Mutating an antibody Fv against a DUF4911 protein

The target is a DUF4911 domain-containing protein from Bdellovibrionota. Its site lies mostly on beta strands, where hydrophobic side chains sit among charged ones, many of them acidic.

Target sequence: MSATDYKTQLWHLVLRAPKEESAFIYFQLESNEGLAFYSTLDSSLNAEYRDIELHSPISLKPEVEQFLSYLESKISLERIVDEVIEDTAHIKGHQN

Starting Fv: VH: EVQLQQSGAELVRPGASVKLSCTASGFTITDVTIHWVKQRPEQGLEWIGRINPANGDTRYAPKFQDKATITADTSSNTAYLQLSSLTSEDTAVYYCTRPASRWVTYLAYWGQGTTLTVSS VL: DIQMTQTTSSLSASLGDRVTISCRASQDIERRLNWYQQKPDGTVKLLIYYTTFLRSGVPSRFSGSGSGTDYSLTISNLEQEDIATYFCQQDSGKTSTFGGGTKVEIK

Predicted structure:
């Protein structure tokens, strides 16, 4: 088994922002490559807001918190989901 | 482990007041909002309101604004629900509950409930 | 206040059935819809938040869907432990409201 087969915990966030701010959020996420996997939820694509979903390894929580603090200082931002979840793709286990 | 431990059952007379408690363990109540929910016998859940213990801010559903008072004591890590001018309509189970974090509103952790009986 | 309606107050189904519970909001709640399970002993647990996300530890036979004003909870393979009352809840407005609940029984 390789290290990539170990189960990890993910910080699962959904951030809601005005639709005009989504480009700024994406620019900041792109400038901080490796912080999270992210996408805009399809359900918000025709709304006046955008719901941006993030998954980040829990080990990066301090970095993600700093990133969120920065975003919150610049734009109106709401967390509508904030959970620690298990990465079920890695449940298969670990062989030593 | 996150837990909300509620006070024991109460039997009270109409017209009195009662104060129900909800003690947190595994977290500090200033980290989240604390919510109260009512359930009358054989009835559904009703959201009463919530407090942000960090600053004392409260919000109530309209039907409870003149009935309920939510407070918190950060030194004892305890939230309270006070109900005034009790009637038979106040006979219910009362739950305290909290969201997953200070940022969200879905109610992730629930107390065991406190049964209040208002009887002459 | 945003009213939440579960028109079915009670339903009976057999073990293994697919069960769908409906919930309607009086206005668009922007998918801010949560589902709770209350067991007969009074224990309340969060099952699903933000319409579709499954709470950790909740069996995958539970799923949620919907948008706008119309939402549903589906149990794909009803089990004995799923005997409970299910409540939807909106958290989009200034105040939160619950639906009236749907009691699921085994026939």
């Amino acid at each position: 088994m390789s290290a990539t087969d170990y189960k990890t915990q993910l910080w699962h966030l959904v951030l809601r922002a005005p639709k005009e701010e989504s480009a700024f959020i994406y620019f900041q996420l792109e400038s901080n490559e490796g912080l999270a996997f992210y996408s805009t939820l399809d359900s918000s694509l025709n709304a006046e807001y955008r719901d941006i979903e993030l998954h980040s390894p829990i080990s990066l929580k301090p970095e993600v918190e700093q990133f969120l603090s920065y975003l919150e200082s610049k734009i109106s931002l709401e967390r509508i989901v904030d959970e620690v979840i298990e990465d079920t793709a890695h449940i298969k286990g670990h062989q030593n | 482990e996150v837990q909300l431990q509620q006070s024991g059952a109460e039997l009270v007379r109409p017209g009195a007041s009662v104060k129900l408690s909800c003690t947190a363990s595994g977290f500090t109540i200033t980290d989240v909002t604390i919510h109260w929910v009512k359930q009358r016998p054989e009835q559904g859940l009703e959201w009463i309101g919530r407090i942000n213990p960090a600053n004392g801010d409260t919000r109530y559903a309209p039907k409870f604004q003149d009935k309920a008072t939510i407070t918190a004591d950060t030194s004892s890590n305890t939230a309270y629900l006070q109900l005034s001018s009790l009637t038979s309509e106040d006979t219910a189970v009362y739950y305290c509950t909290r969201p997953a974090s200070r940022w969200v509103t879905y109610l992730a952790y629930w107390g065991q409930g406190t049964t209040l009986t208002v009887s002459s | 206040d945003i009213q939440m309606t579960q028109t079915t107050s009670s339903l009976s189904a057999s073990l293994g059935d697919r069960v769908t519970i409906s919930c309607r909001a009086s206005q668009d709640i922007e998918r801010r819809l949560n589902w709770y399970q209350q067991k007969p002993d009074g224990t309340v647990k969060l099952l699903i938040y933000y319409t579709t996300f499954l709470r950790s530890g909740v069996p995958s036979r539970f799923s949620g869907s919907g948008s706008g004003t119309d939402y549903s909870l589906t149990i794909s393979n009803l089990e004995q432990e799923d005997i409970a009352t299910y409540f939807c809840q909106q958290d989009s407005g200034k105040t939160s409201t619950f639906g009236g609940g749907t009691k699921v029984e085994i026939k």

HC and LC mark residues of the binder's heavy and light chains, and numbering runs sequentially along each chain. All structures and outcomes here are computed predictions, not measurements. Each design is compared with the baseline, the best design so far, beginning with the starting Fv.

1. LC Tyr49, a framework residue, rests against target Val81 and Glu83. Assume Y49W is introduced. Is binding predicted to drop? Yes, sharply. The complex can no longer be modelled with confidence, so there are no new contacts to read. The larger indole ring may not fit beside this strand.

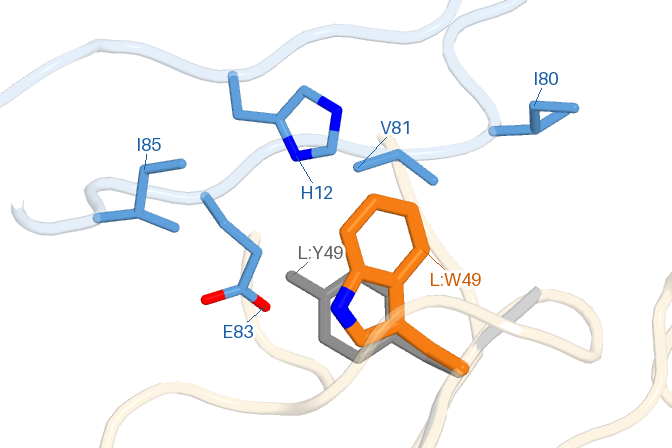
LC Y49W is overlaid on the baseline pose, with the old side chain gray, the new one orange, and target residues, including Val81 and Glu83, blue. Dashes in these pictures mark polar contacts in a single prediction; the text goes by what most predictions agree on, which may be fewer bonds.

2. HC Tyr106, in CDR-H3, contacts target Val81 and Glu83 and hydrogen-bonds to Glu83 and the Asp82 backbone. Does Y106P damage the interface? Yes, predicted binding suffers badly. No reliable arrangement of the complex emerges. Proline lacks both the aromatic ring and any hydrogen-bond donor, which probably costs the loop its hold on the strand.

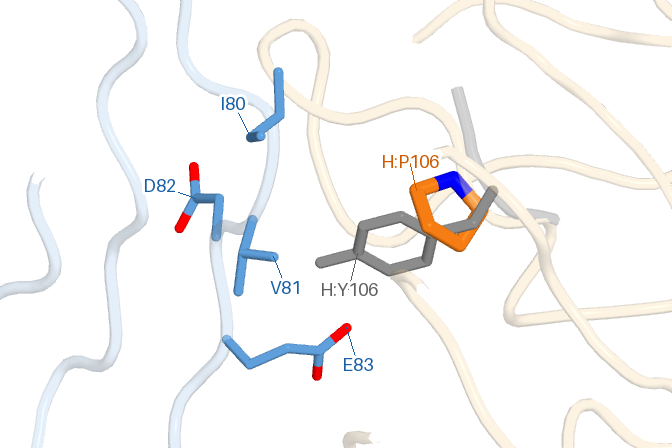
HC Y106P is overlaid on the baseline pose beside target Val81, Asp82 and Glu83.

3. LC Arg32, in CDR-L1, forms a salt bridge with target Glu78 and touches Ile80, but lies near the target's positive Arg16. Is R32H one to keep, to cut, or neither? Cut it, as predicted binding worsens. Histidine retains only the Ile80 contact, and HC Ser101 loses its packing against target Asp82. The salt bridge seems to outweigh any repulsion.

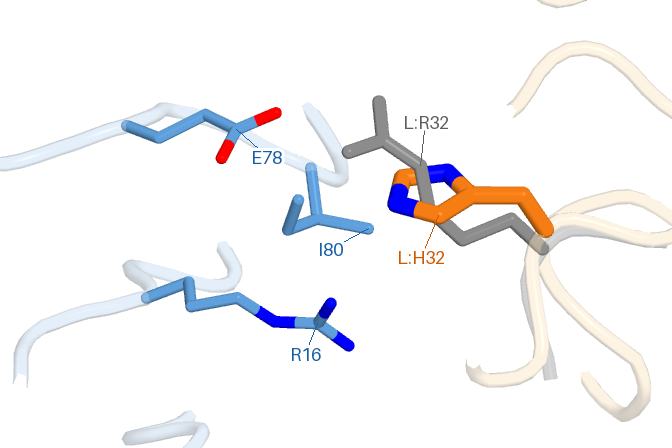
LC R32H is shown with target Arg16, Glu78 and Ile80.

4. LC Y49R replaces the ring lying against target Val81 and Glu83 with a long, positive side chain. Is the target held more firmly than by the baseline? No, far less firmly, the prediction suggests. The binder's placement becomes uncertain. Arginine could in principle pair with Glu83, but its length and charge may suit the space beside Val81 poorly.

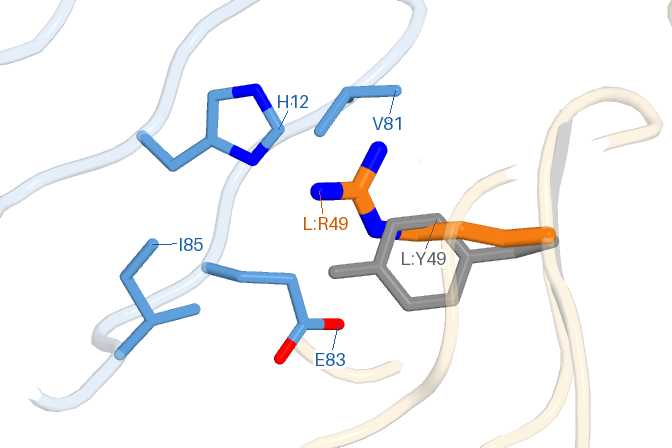
LC Y49R is overlaid on the baseline pose near target His12, Val81, Glu83 and Ile85.

5. HC Y106S puts a small hydroxyl side chain where tyrosine contacts target Val81 and hydrogen-bonds to Asp82 and Glu83. Is binding lost? Yes, it is predicted to decline steeply. No dependable complex is found. Serine is presumably too short to reproduce tyrosine's packing or the reach of its hydroxyl.

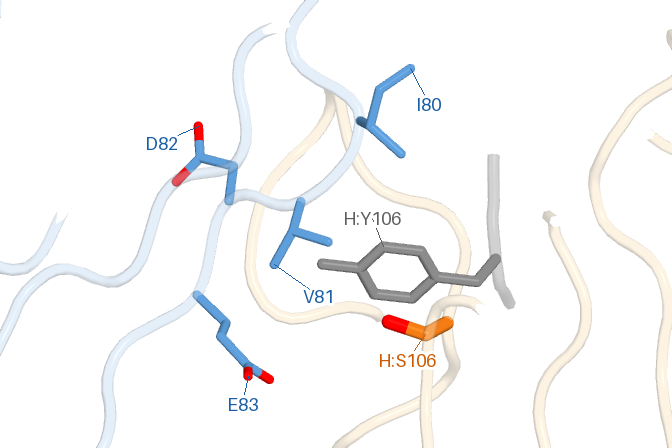
HC Y106S appears alongside target Ile80 through Glu83.

6. HC Ser101, in CDR-H3, touches target Asp82 and hydrogen-bonds to it. Suppose S101Y is made. Is binding expected to fall? Yes, by a wide margin. The modelled complex is too uncertain to yield contacts. A bulky ring probably cannot put its hydroxyl where serine does and may crowd the strand.

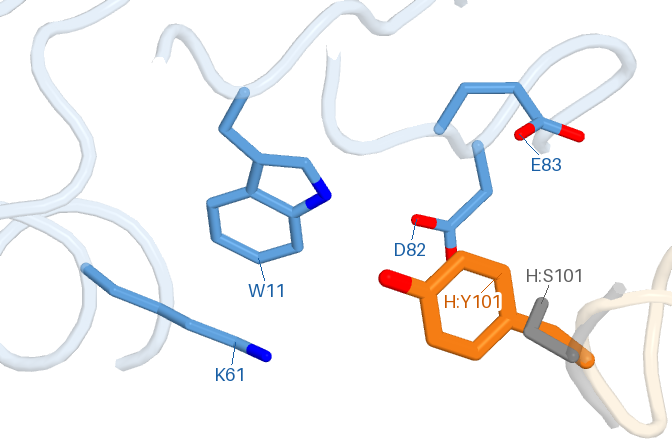
HC S101Y is overlaid on the baseline pose near target Trp11, Lys61, Asp82 and Glu83.

7. LC Y49V exchanges the tyrosine against target Val81 and Glu83 for a short, branched side chain. Does this harm the interface? No, predicted binding benefits, and this design becomes the baseline. Valine keeps the Val81 contact, and LC Arg55 now meets target Glu83, though HC Val104 leaves target Ile80. A compact hydrophobic residue may cover Val81 while opening Glu83 to another partner.

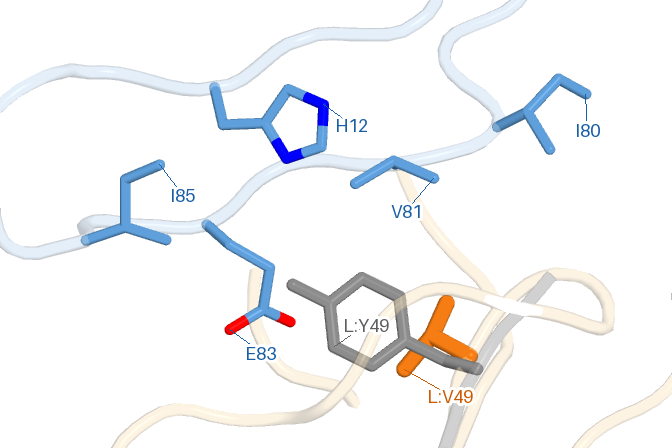
LC Y49V is shown among target His12, Ile80, Val81, Glu83 and Ile85.

8. HC Trp103, in CDR-H3, leans on target Arg79. What is the call on W103K: keep, cut, or indifferent? Keep, since predicted binding improves, and the mutation joins the baseline. Lysine still lies against Arg79 and adds a salt bridge to Glu72 on a target helix. That pairing likely more than offsets bringing two positive charges close.

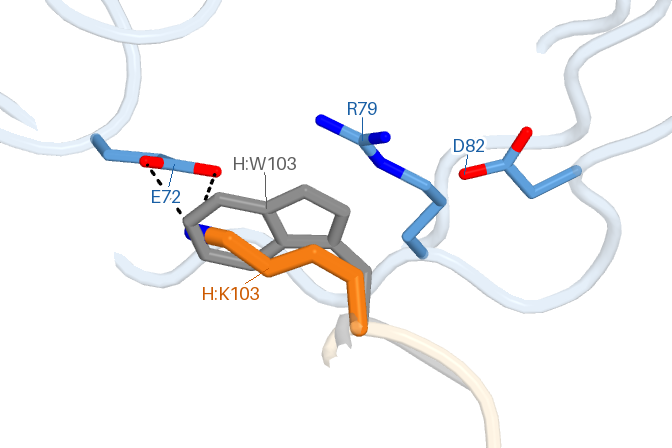
HC W103K is drawn with target Glu72, Arg79 and Asp82.

9. LC Arg32 still pairs with target Glu78, close to target Arg16. Does the neutral R32Q leave the target more firmly bound? No, less firmly in the prediction. Glutamine touches target Ile80 but makes no salt bridge. As with histidine, relief from the like charge apparently fails to repay that loss.

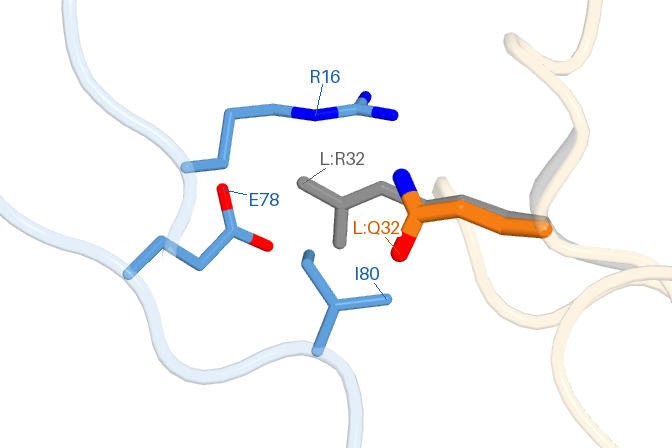
LC R32Q appears beside target Arg16, Glu78 and Ile80.

10. HC Ala100, in CDR-H3, only grazes target Asp82 and Glu83. Is binding lost with A100G? No, it is predicted to be roughly preserved, and the baseline stays unchanged. Glycine makes no consistent target contact, and LC Phe53 parts from target Glu53. The alanine methyl seems to contribute little.

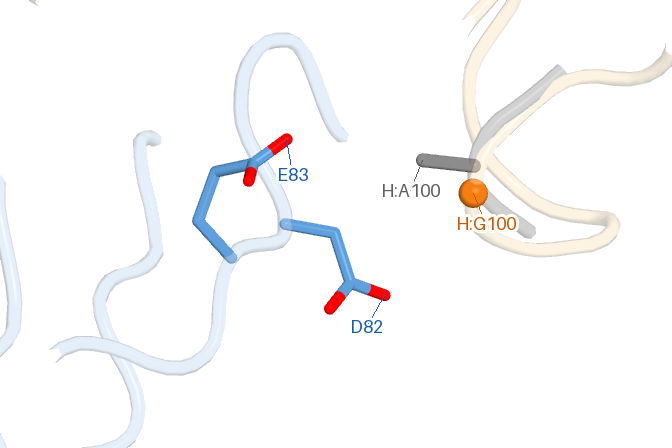
HC A100G is shown next to target Asp82 and Glu83.

11. LC Ser56, in CDR-L2, just brushes target Val84. If S56W is introduced, is binding predicted to drop? Yes, it is. Tryptophan reaches target Glu86, while LC Phe53 loses contact with target Glu53. That same loss was tolerated with HC A100G, so the contacts do not clearly explain this result.

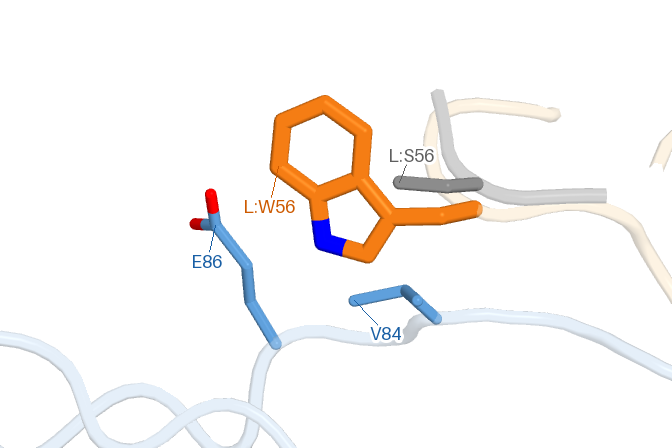
LC S56W is drawn with target Val84 and Glu86.

12. In the baseline, LC Val49 makes only light contact with target Ile80, Val81 and Glu83. Would V49H damage the interface? Yes, modelled binding suffers greatly. Histidine touches Val81 and hydrogen-bonds to Glu83, but Glu83 loses its hydrogen bond and packing with HC Tyr106 and its salt bridge with LC Arg55. The new bond appears to displace more valuable ones.

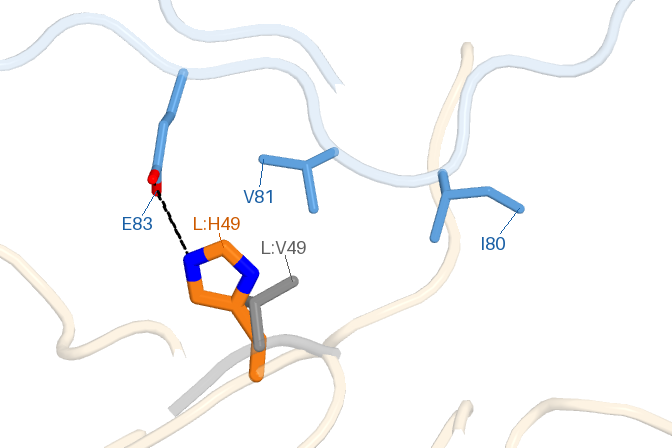
LC V49H appears with target Ile80, Val81 and Glu83.

13. LC R32Y puts an aromatic ring in place of the arginine that bridges to target Glu78 near Arg16. Should it be kept or cut, or does it not matter? Cut, because computed binding worsens. Tyrosine contacts target Arg16, Glu78 and Ile80 and hydrogen-bonds to Glu78, while LC Tyr50 loses target Val81. Even broader contact seems a poor substitute for the charge pair.

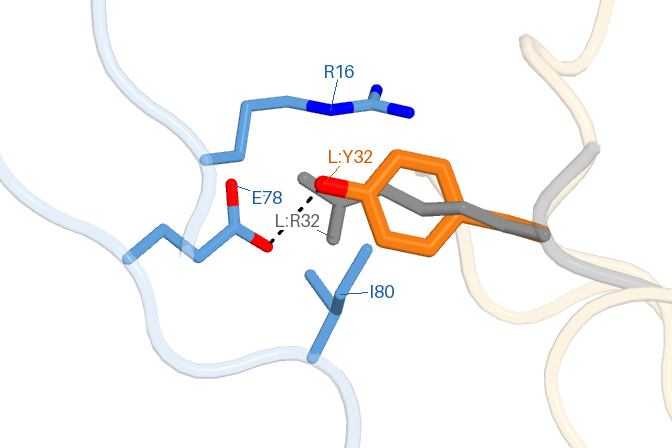
LC R32Y is shown among target Arg16, Glu78 and Ile80.

14. LC V49G removes the side chain that skims target Ile80, Val81 and Glu83. Is the target then held more firmly? No, it is predicted to be held far more weakly. The binder cannot be placed reliably. Despite its light contacts, valine may fill necessary space or steady the backbone leading into CDR-L2.

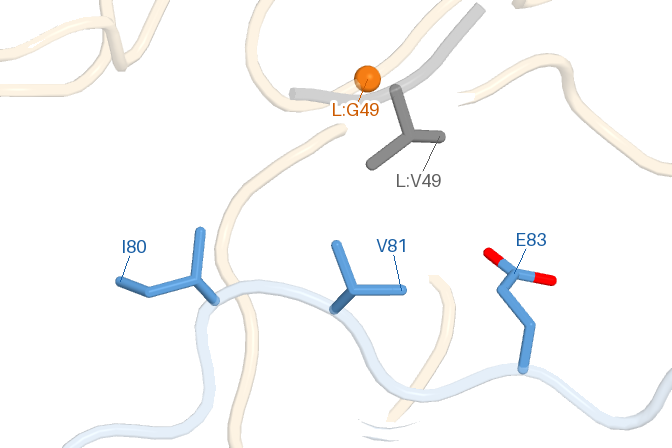
LC V49G is drawn beside target Ile80, Val81 and Glu83.

15. LC Tyr50, in CDR-L2, hydrogen-bonds to target Arg16 and Asp51 and lies against Asp51, Ile80 and Val81. Is binding lost with Y50A? No, predicted binding gains, making this the baseline. Alanine only grazes Ile80 and Val81, and LC Glu30 gains a backbone hydrogen bond with target Tyr49. Meanwhile, HC Val104 loses target Val81, LC Phe53 loses target Glu53, and LC Arg31 loses its hydrogen bond to target Ser43. The contacts alone do not explain the gain, though removing the ring may let CDR-L1 settle better.

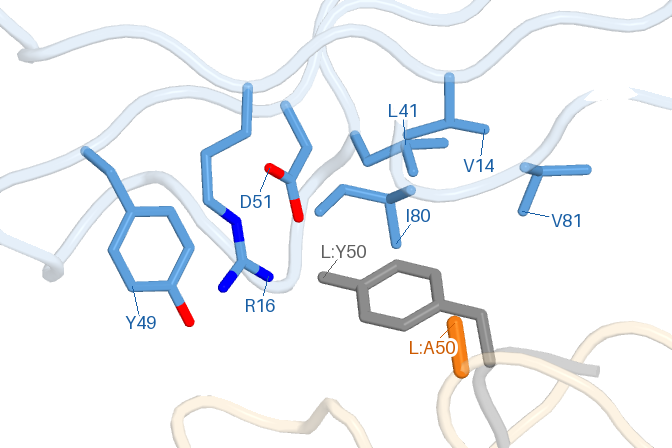
LC Y50A is shown with target residues including Arg16, Tyr49, Asp51, Ile80 and Val81.

16. HC Val32, in CDR-H1, has no consistent contact with the target. Assume V32T is made. Is binding predicted to fall? No, it is expected to stay about level, and the baseline stands. Threonine makes no lasting contact either, which likely explains why the added hydroxyl matters little.

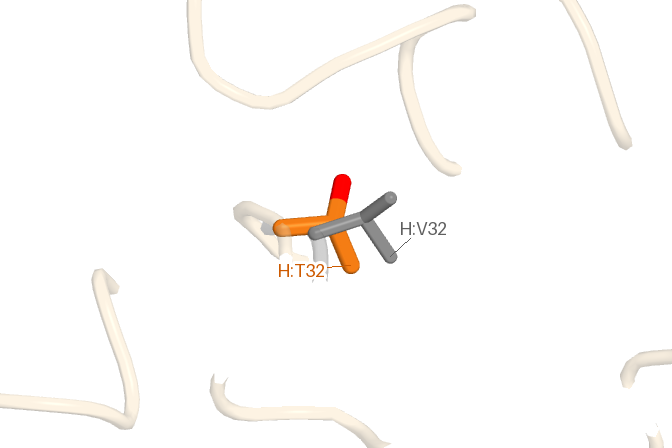
HC V32T is shown with no target residue near enough to draw.

The best design carries HC W103K and LC Y49V/Y50A. It is predicted to bind far better than the starting Fv, and its interface is modelled with confidence.

Final Fv: VH: EVQLQQSGAELVRPGASVKLSCTASGFTITDVTIHWVKQRPEQGLEWIGRINPANGDTRYAPKFQDKATITADTSSNTAYLQLSSLTSEDTAVYYCTRPASRKVTYLAYWGQGTTLTVSS VL: DIQMTQTTSSLSASLGDRVTISCRASQDIERRLNWYQQKPDGTVKLLIVATTFLRSGVPSRFSGSGSGTDYSLTISNLEQEDIATYFCQQDSGKTSTFGGGTKVEIK

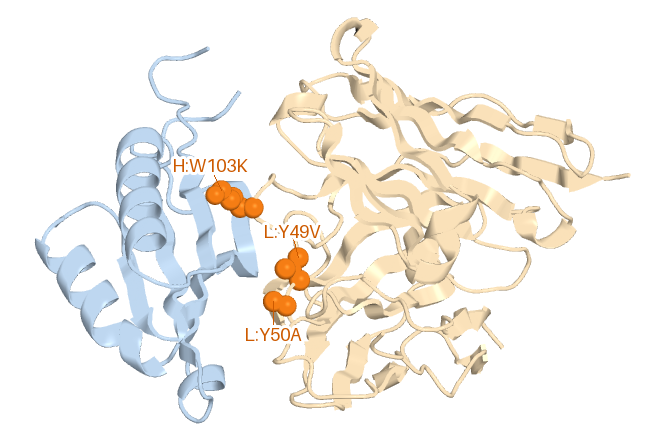
The whole final complex shows the target in pale blue and the binder in pale orange, with the mutated side chains as orange spheres.

The predictions favor a binder built around the target strand from Glu78 to Glu83. In CDR-H3, they favor a small hydrogen-bonding residue, HC Ser101, at target Asp82, and the ring and hydroxyl of HC Tyr106 along target Val81 to Glu83. HC Val104 and LC Phe53 add packing, the latter against target His12, Val14, Leu41 and Val81, though neither was varied.

Complementary charges surround this core. Positive side chains are preferred at LC 32, facing target Glu78, and HC 103, facing target Glu72, even with target arginines nearby. The modelled complex also pairs LC Arg55 with target Glu83 and LC Glu30 with target Arg16, both untested by mutation.

Beside target Ile80 and Val81, the predictions prefer compact nonpolar residues: valine at LC 49 and alanine at LC 50. They disfavor tryptophan, arginine, histidine or glycine at LC 49, large aromatics at HC 101 and LC 56, losing the HC Tyr106 ring or the LC Arg32 charge, and new contacts that take target Glu83 from its existing partners.